# Sizing up nanobody mutations against cystatin-like 1

A tryptophan stood out on one strand of human cystatin-like 1, offering a broad aromatic surface in a site built from strands, loops and helices. A nanobody directed at this site was mutated in steps, and each variant was compared with the parent, meaning the best design up to that point. Every structure and binding outcome here came from computation, with nothing measured.

Target sequence: AKLGHFQRWEGFQQKLMSKKNMNSTLNFFIQSYNNASNDTYLYRVQRLIRSQMQLTTGVEYIVTVKIGWTKCKRNDTSNSSCPLQSKKLRKSLICESLIYTMPWINYFQLWNNSCLEAEHVGRNLR

Starting nanobody: QVQLVESGGALVQPGGSLRLSCAASGFIYKYSGTRWYRQAPGKEREWVATILSSGSLTAYEDSVKGRFTISRDDARNTVYLQMNSLKPEDTAVYYCAKEDFDPRTGRPYDSWGQGTQVTVSS

The predicted pose of the binder on its target:
């Protein structure tokens, strides 16, 4: 079968995110992930592993990020910080996400995301 | 809207090898993660291997590590599962699934193929 749509990821280059763009992009991602998740516990970002960037009508990021369960439950109304889970309840994922942003108006969209369990990945990414 | 067709399943002897293919038609899949699952008779479908959208990150279920290799050919829109050192317990229908996501919710969902039968017996 033929591809019916032009692939827009071919122009991505590895690029370090500024601290400001990193914080806003990763905060957007983790809120989006948690809103869609049915897991008992909320996730937080553990580590940004890699970022790639392309300029189009805005900024497109491909982020590779390790995220993990926190001690906060999904419907918890507590205002305390959400530290990562302990050994028995530890669960981490490695996710690759395509995020569109226009940072000058603080606009974000999640265009693609896929994740796998960190324990199943090679040692240097766990 | 995405169609996936698995192929390559066969009857093989223990110790043999097979390469399964997951051919996709429709939307471009080099940016989609692809997963292989298998289902033996009377058992729940179980995850086997994953290749993420970049193609550089792969993961395997413990019982197949070192024996199975997932890879892809973007020019052919095909993901492969190379299965070596096959054992009778690898007997199952093998399914591929490609990840997409619902832009409304941000949730991933999978498109599935019809499956291909792998039988390992003497």
């Amino acid at each position: 079968a033929k591809l019916g749509h032009f692939q827009r990821w071919e122009g991505f280059q590895q690029k370090l995110m500024s601290k400001k763009n990193m914080n806003s992009t990763l905060n957007f991602f983790i809120q989006s992930y948690n809103n869609a998740s049915n897991d008992t516990y909320l996730y937080r970002v553990q580590r940004l592993i890699r970022s790639q960037m392309q300029l189009t009508t805005g900024v497109e990021y491909i982020v590779t990020v390790k995220i993990g369960w926190t001690k906060c439950k999904r419907n918890d109304t507590s205002n305390s910080s959400c530290p990562l889970q302990s050994k028995k309840l530890r669960k981490s994922l490695i996710c690759e996400s395509l995020i569109y942003t226009m940072p000058w108006i603080n606009y974000f969209q999640l265009w693609n995301n896929s994740c796998l369990e960190a324990e199943h990945v090679g040692r240097n990414l766990r | 809207q995405v169609q996936l067709v698995e192929s390559g399943g066969a009857l093989v002897q223990p110790g043999g090898s097979l390469r399964l293919s997951c051919a996709a038609s429709g939307f471009i899949y080099k940016y989609s993660g692809t997963r292989w699952y298998r289902q033996a008779p009377g058992k729940e479908r179980e995850w086997v291997a994953t290749i993420l959208s970049s193609g550089s990150l792969t993961a395997y279920e413990d019982s197949v590590k070192g024996r199975f290799t997932i890879s892809r050919d973007d020019a052919r829109n095909t993901v492969y599962l190379q299965m070596n050192s096959l054992k009778p317990e690898d007997t199952a229908v093998y399914y591929c699934a490609k990840e997409d996501f619902d832009p409304r919710t941000g949730r991933p969902y999978d498109s599935w193929g019809q499956g291909t039968q792998v039988t390992v017996s003497s």

Numbering runs sequentially along each chain and follows no antibody scheme. Of the nanobody's three binding loops, CDR1 initially lay along the target's N-terminal region near Trp9, CDR2 covered target Glu96, Ser114 and Leu116, and CDR3 reached target Ala36 and the strand bearing that tryptophan, Trp111.

## Step 1: Arg107Lys

Arg107 in CDR3 rested against target Ala36 and hydrogen-bonded to its backbone. With lysine, predicted affinity was essentially unchanged, and the parent stayed. Lys107 still touched Ala36 in a shifted pose but lacked the hydrogen bond, suggesting that a long, positive side chain could serve without it.

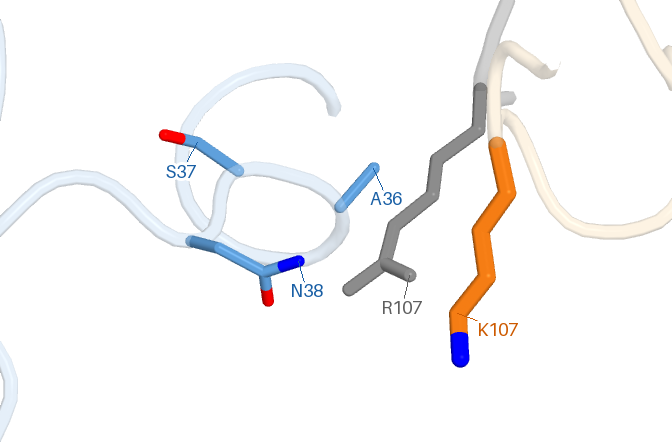
Arg107Lys beside target Ala36, Ser37 and Asn38, with the old side chain gray, the new one orange and target residues blue. Each close-up shows one of several predicted models, with close polar atoms joined by dashes; the text counts only contacts that most of the models share.

## Step 2: Lys30His

Lys30 in CDR1 had no consistent partner on the target. The modelled interface held level, and histidine was not kept. His30 only grazed target Phe6, Gln7 and Trp9. As the pose moved, binder Tyr29 gained a hydrogen bond to target His5 while binder Phe101 left target Trp111, so gains and losses may have cancelled.

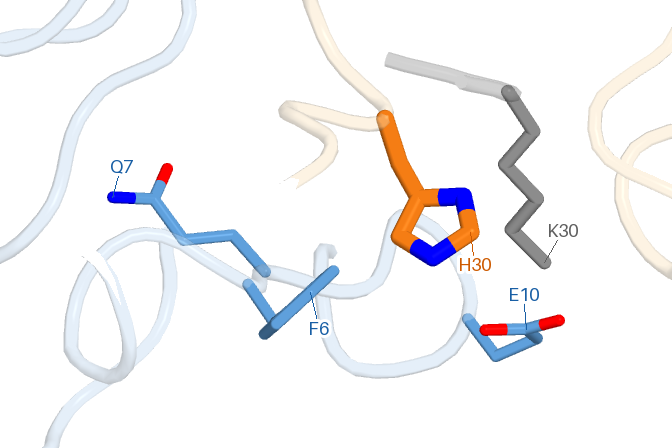
Lys30His near target Phe6, Gln7 and Glu10.

## Step 3: Ser54Val + Pro103Arg

Ser54 in CDR2 hydrogen-bonded to target Glu96 through its backbone and side chain, whereas Pro103 in CDR3 made no lasting contact. Predicted affinity rose, and this variant became the parent.

Val54 gave up those bonds and settled against target Ile62, a natural partner for a small hydrophobic group. Arg103 lay against target Trp111 and hydrogen-bonded to its backbone, as arginine's long stem and polar tip allow. Either mutation, or both, could have supplied the gain.

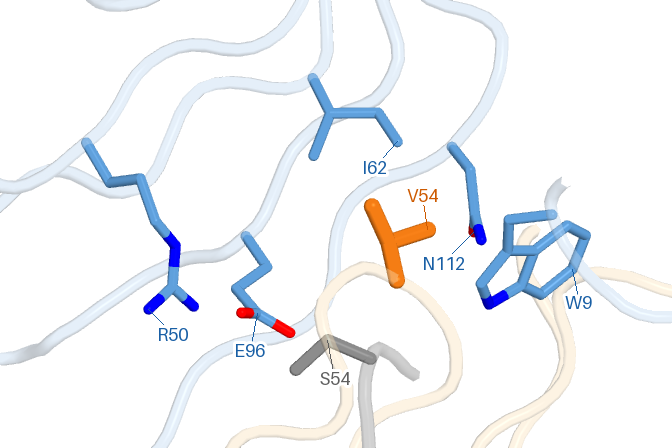
Ser54Val among target Trp9, Arg50, Ile62, Glu96 and Asn112.

## Step 4: Arg107Tyr

In the new parent, binder Arg107 hydrogen-bonded to target Asn38 and the backbone of target Ala36. Predicted affinity fell sharply, and tyrosine was rejected. The nanobody could no longer be placed reliably, leaving no contacts to interpret. A rigid, neutral ring may have been a poor substitute for a flexible, positive chain.

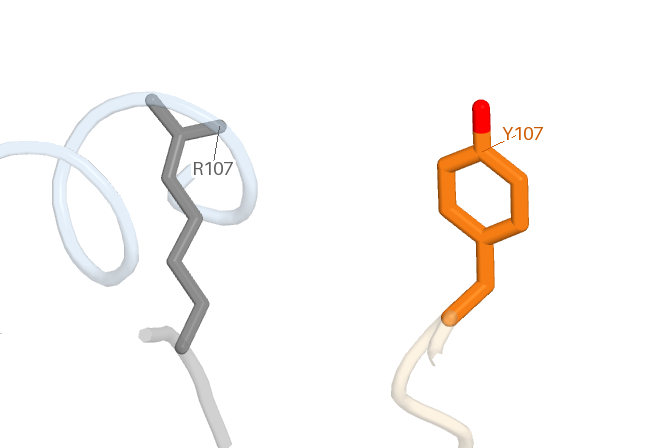
Arg107Tyr, with the parent overlaid on the variant's pose.

## Step 5: Ile28Thr + Pro108Gln

Neither Ile28 in CDR1 nor Pro108 in CDR3 held a steady contact in this parent. The modelled interface improved slightly, and both mutations were carried forward.

Thr28 remained unengaged, but Gln108 hydrogen-bonded to the backbone of target Asn113, something proline's side chain cannot do. That bond was a plausible contributor, although the pose also moved and the mutations were not tested separately.

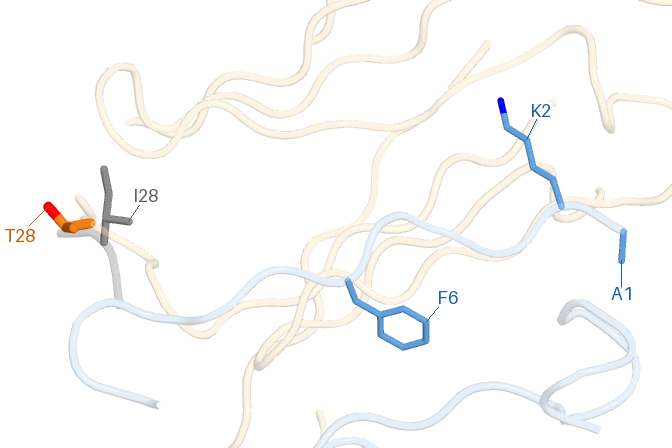
Ile28Thr near target Ala1, Lys2 and Phe6.

## Step 6: Ser53Thr + Arg103Pro

Ser53 in CDR2 brushed target Trp9 and the strand from Asn112 to Ser114, while binder Arg103 held target Trp111. The pair lowered predicted affinity and was dropped.

In an altered pose, the backbone of Thr53 bonded to target Arg8. Pro103 lost the bond to target Trp111 and only skimmed that residue. Undoing the arginine contact was a likely cost, though threonine's extra bulk may also have mattered.

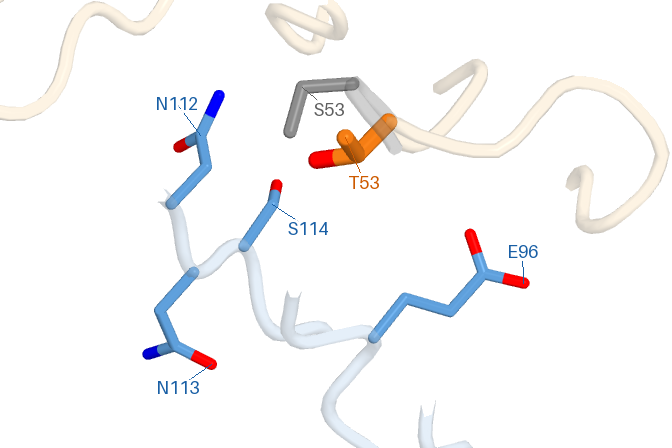
Ser53Thr beside target Glu96, Asn112, Asn113 and Ser114.

## Step 7: Arg103Lys + Gln108Phe

Binder Arg103 and Gln108 bonded to the target backbone at Trp111 and Asn113, respectively. Replacing both made the modelled interface deteriorate slightly, so the parent stood.

Lys103 still touched target Trp111 but bonded to the backbone of target Lys2. Phe108 nestled against target Tyr33, Ala36, Ser37 and Asn113, with a backbone-to-backbone bond to Ala36. This added packing perhaps fell just short of repaying the original bonds and the departure of binder Tyr31 and Val54 from target Trp9.

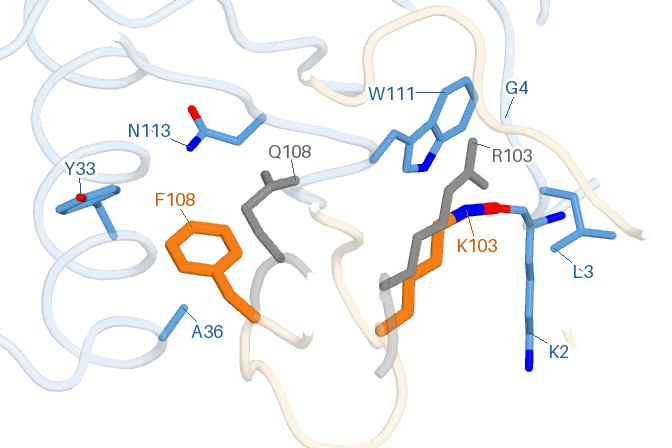
Arg103Lys + Gln108Phe with target Lys2, Tyr33, Ala36, Trp111 and Asn113.

## Step 8: Phe101His + Arg103Glu

Phe101 in CDR3 lay across the target strand from Leu110 to Asn113, and binder Arg103 engaged the same strand at Trp111. The modelled interface deteriorated severely, and neither mutation was kept.

His101 and Glu103 found no stable contacts, and binder Gln108 lost its bond to target Asn113 as the pose changed. Histidine offers less hydrophobic surface than phenylalanine, and glutamate's charged side chain cannot donate a hydrogen bond, so either could have loosened CDR3 from the strand.

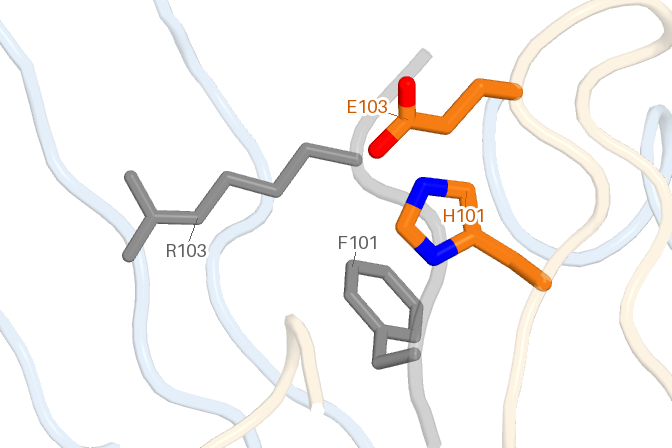
Phe101His + Arg103Glu, with the parent superimposed on the variant's pose.

## Step 9: Arg103Leu + Gln108Phe

The parent's Arg103 and Gln108 hydrogen-bonded along the target's Trp111 strand. With hydrophobic residues at both positions, predicted affinity hardly moved, and the parent was retained.

Leu103 met target Gln109, and Phe108 again settled around target Tyr33 and Ala36. Binder Phe101 lost much of its strand contact, while binder Lys30 reached target Trp111. New contacts in the rearranged pose apparently compensated, so arginine at 103 was not indispensable.

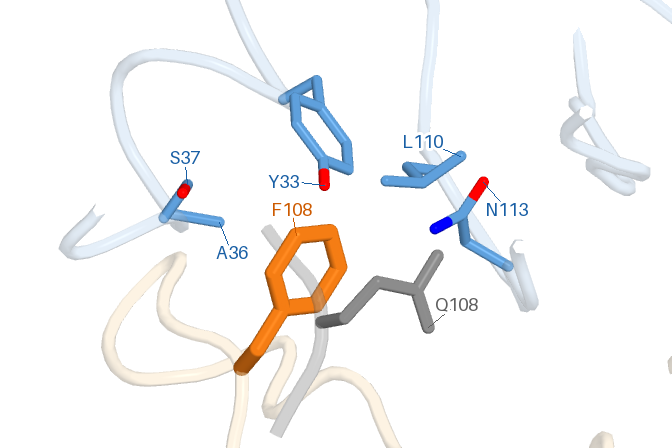
Gln108Phe near target Tyr33, Ala36, Ser37, Leu110 and Asn113, with the parent overlaid on the new pose.

## Step 10: Ser56Gly + Arg107Lys

Ser56 in CDR2 made glancing contact with target His5 and Glu96, and binder Arg107 bonded to target Ala36. No appreciable change in predicted affinity followed, and the pair was set aside.

The backbone of Gly56 bonded to target Glu96, perhaps helped by glycine's flexibility, but binder Thr50 slipped off target Leu116. Lys107 again touched target Ala36 without bonding to it.

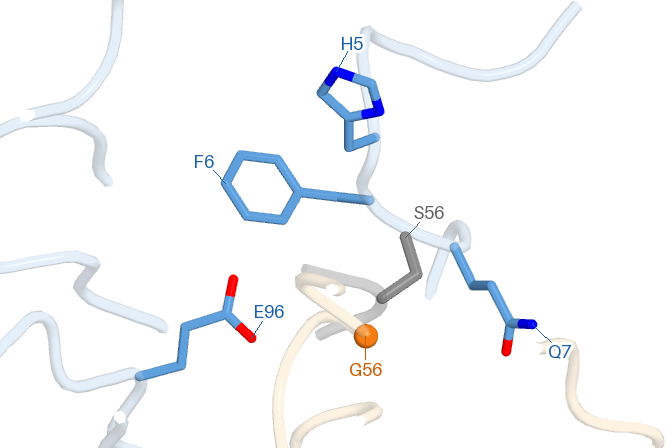
Ser56Gly with target His5, Phe6, Gln7 and Glu96.

## Step 11: Arg103Lys + Arg107Lys

These CDR3 arginines leaned on target Trp111 and Ala36, respectively, each bonding to its partner's backbone. Predicted affinity fell, leaving the parent in place.

The lysines preserved the packing but lost the hydrogen bonds. Because Lys107 had been tolerated earlier, position 103 was the likelier cause. Positive charge alone seemed unable to replace arginine's flat, hydrogen-bonding head there.

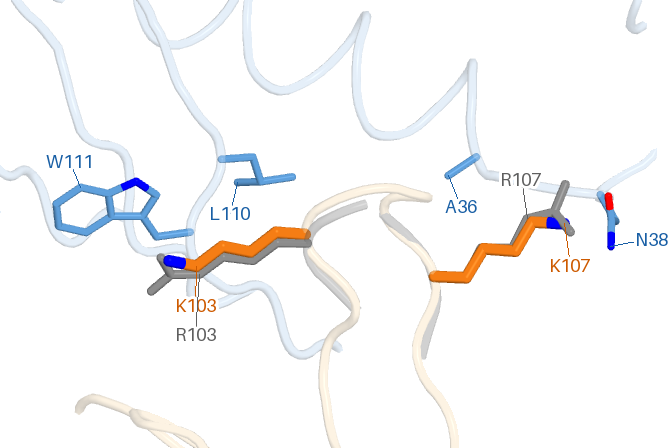
Arg103Lys + Arg107Lys beside target Ala36, Asn38, Leu110 and Trp111.

## Step 12: Arg103Ile + Gln108Leu

Aliphatic side chains replaced binder Arg103 and Gln108, the hydrogen-bond partners of target Trp111 and Asn113. The modelled interface deteriorated, and the variant was discarded.

Ile103 touched target Trp111, while Leu108 lay against target Tyr33, Ala36 and Ser37 and bonded backbone to backbone with Ala36. The strand bonds disappeared, along with much of binder Phe101's packing. Step 9 had absorbed similar losses, so the contacts did not fully explain the difference.

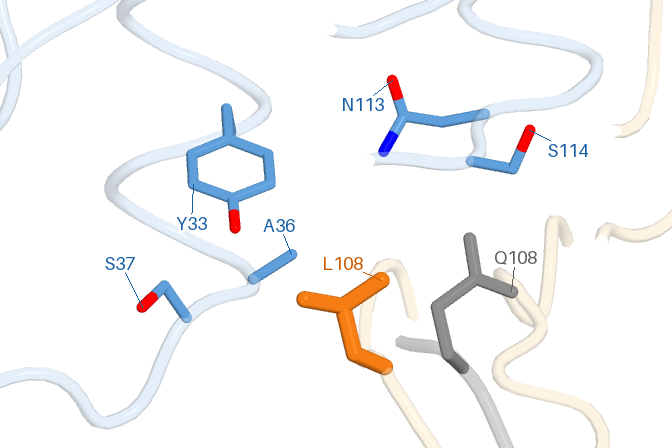
Gln108Leu among target Tyr33, Ala36, Ser37, Asn113 and Ser114.

## Step 13: Arg107Lys + Gln108Phe

Binder Arg107 and Gln108 linked CDR3 to the target backbone at Ala36 and Asn113. Predicted affinity stayed about level, and the parent continued.

Lys107 bonded to the backbone of target Asn35, and Phe108 covered target Tyr33, Ala36, Ser37 and Asn113. Binder Tyr31 and Val54, however, moved off target Trp9. Once more, the ring's extra packing seemed to be offset elsewhere.

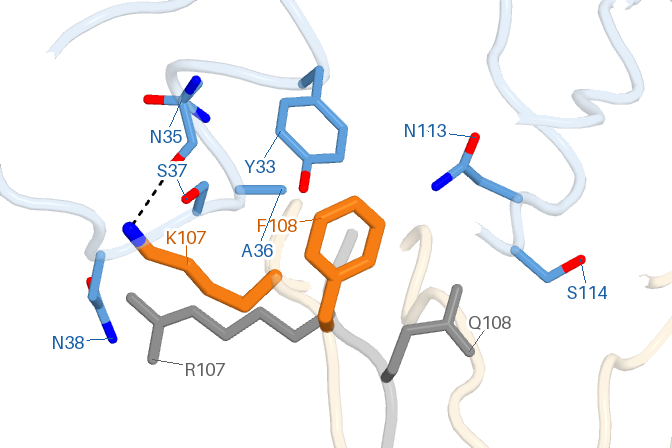
Arg107Lys + Gln108Phe with target Tyr33, Asn35, Ala36, Ser37 and Asn113.

## Step 14: Gly55His + Ala59Thr

In CDR2, Gly55 lightly touched target Trp9 and Glu96, and Ala59 sat against target Leu116, His120 and Val121. Enlarging both brought a fall in predicted affinity, so neither change was adopted.

His55 reached target Arg50 and bonded to target Gln52 and Glu96, while Thr59 kept alanine's partners. The added bulk may have displaced the loop, since the pose changed and binder Thr50 lost target Leu116.

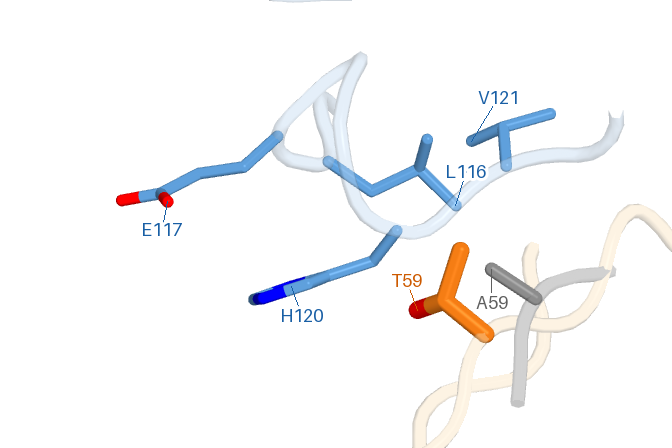
Ala59Thr beside target Leu116, Glu117, His120 and Val121.

## Step 15: Ser56Gln + Leu57Met

Both CDR2 residues were loosely engaged, Ser56 with target His5 and Glu96, and Leu57 with target Ile94, Glu96 and Leu125. With the longer side chains the modelled interface deteriorated, and the parent remained.

Met57 fitted against hydrophobic target Ile94, Leu116 and Leu125, whereas Gln56 scarcely reached target Lys2. Binder Tyr31 lost its bond to target Asn112 and binder Val54 left target Trp9, which may have outweighed the local gain.

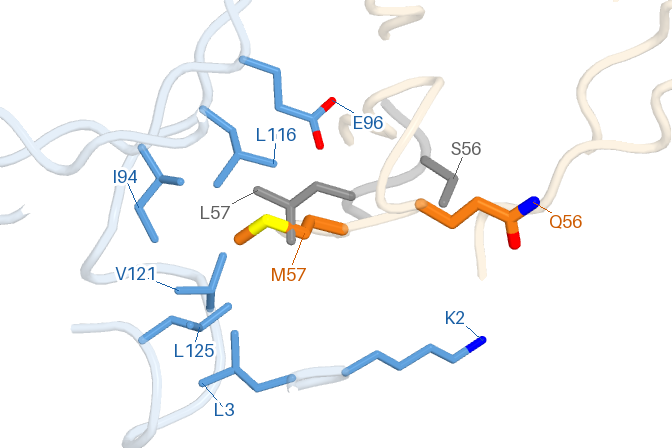
Ser56Gln + Leu57Met near target Lys2, Ile94, Glu96, Leu116 and Leu125.

## Step 16: Gln108Asn

Binder Gln108 hydrogen-bonded to the backbone of target Asn113. Shortening it by one methylene group raised predicted affinity, and the variant became the parent.

Asn108 made the same bond, and the pose held. A shorter amide may have had less flexibility to give up on binding, but the contacts alone did not explain the gain. The new proximity of binder Arg72 to target Arg8 would, if anything, be repulsive.

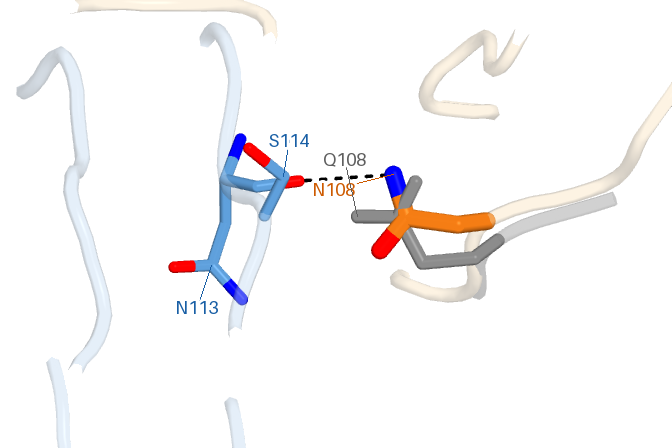
Gln108Asn beside target Asn113 and Ser114.

## The resulting design

The best design came from step 16 and differed from the start by Ile28Thr + Ser54Val + Pro103Arg + Pro108Asn. Its predicted affinity was far higher than the start's, and its interface was modelled with confidence.

Final nanobody: QVQLVESGGALVQPGGSLRLSCAASGFTYKYSGTRWYRQAPGKEREWVATILSVGSLTAYEDSVKGRFTISRDDARNTVYLQMNSLKPEDTAVYYCAKEDFDRRTGRNYDSWGQGTQVTVSS

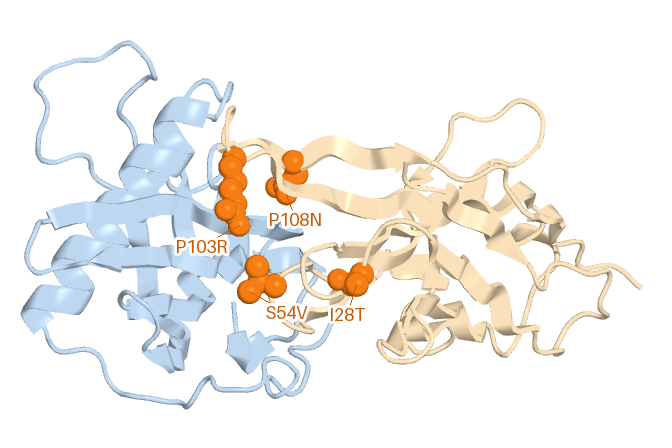
The whole final complex, with the target pale blue, the nanobody pale orange and side chains that differ from the start as orange spheres.

## What this target wants from a binder

The predictions favored a CDR3 that followed the target strand from Leu110 to Asn113. On the binder, this meant an aromatic ring at 101, arginine at 103 to combine packing with a backbone hydrogen bond, and a short amide at 108, the only gain traced to a single mutation. Binder position 107 suited a flexible, positive side chain, either arginine or lysine, beside target Ala36.

In the favored CDR2, a compact hydrophobic Val54 sat against target Trp9 and Ile62, small neighbours supplied hydrogen bonds, and Leu52, Leu57 and Ala59 covered target Leu116. On either side, binder Tyr31 rested on target Trp9 and binder Trp47 on target His120.

The predictions argued most strongly against tyrosine at binder position 107 and against histidine at 101 combined with glutamate at 103. They also disfavored the bulkier CDR2 pairs and most variants that gave up Arg103. Extra hydrophobic packing at 108 brought no net predicted gain in any pairing tried, so each new contact had to be weighed against those lost across the rest of the interface.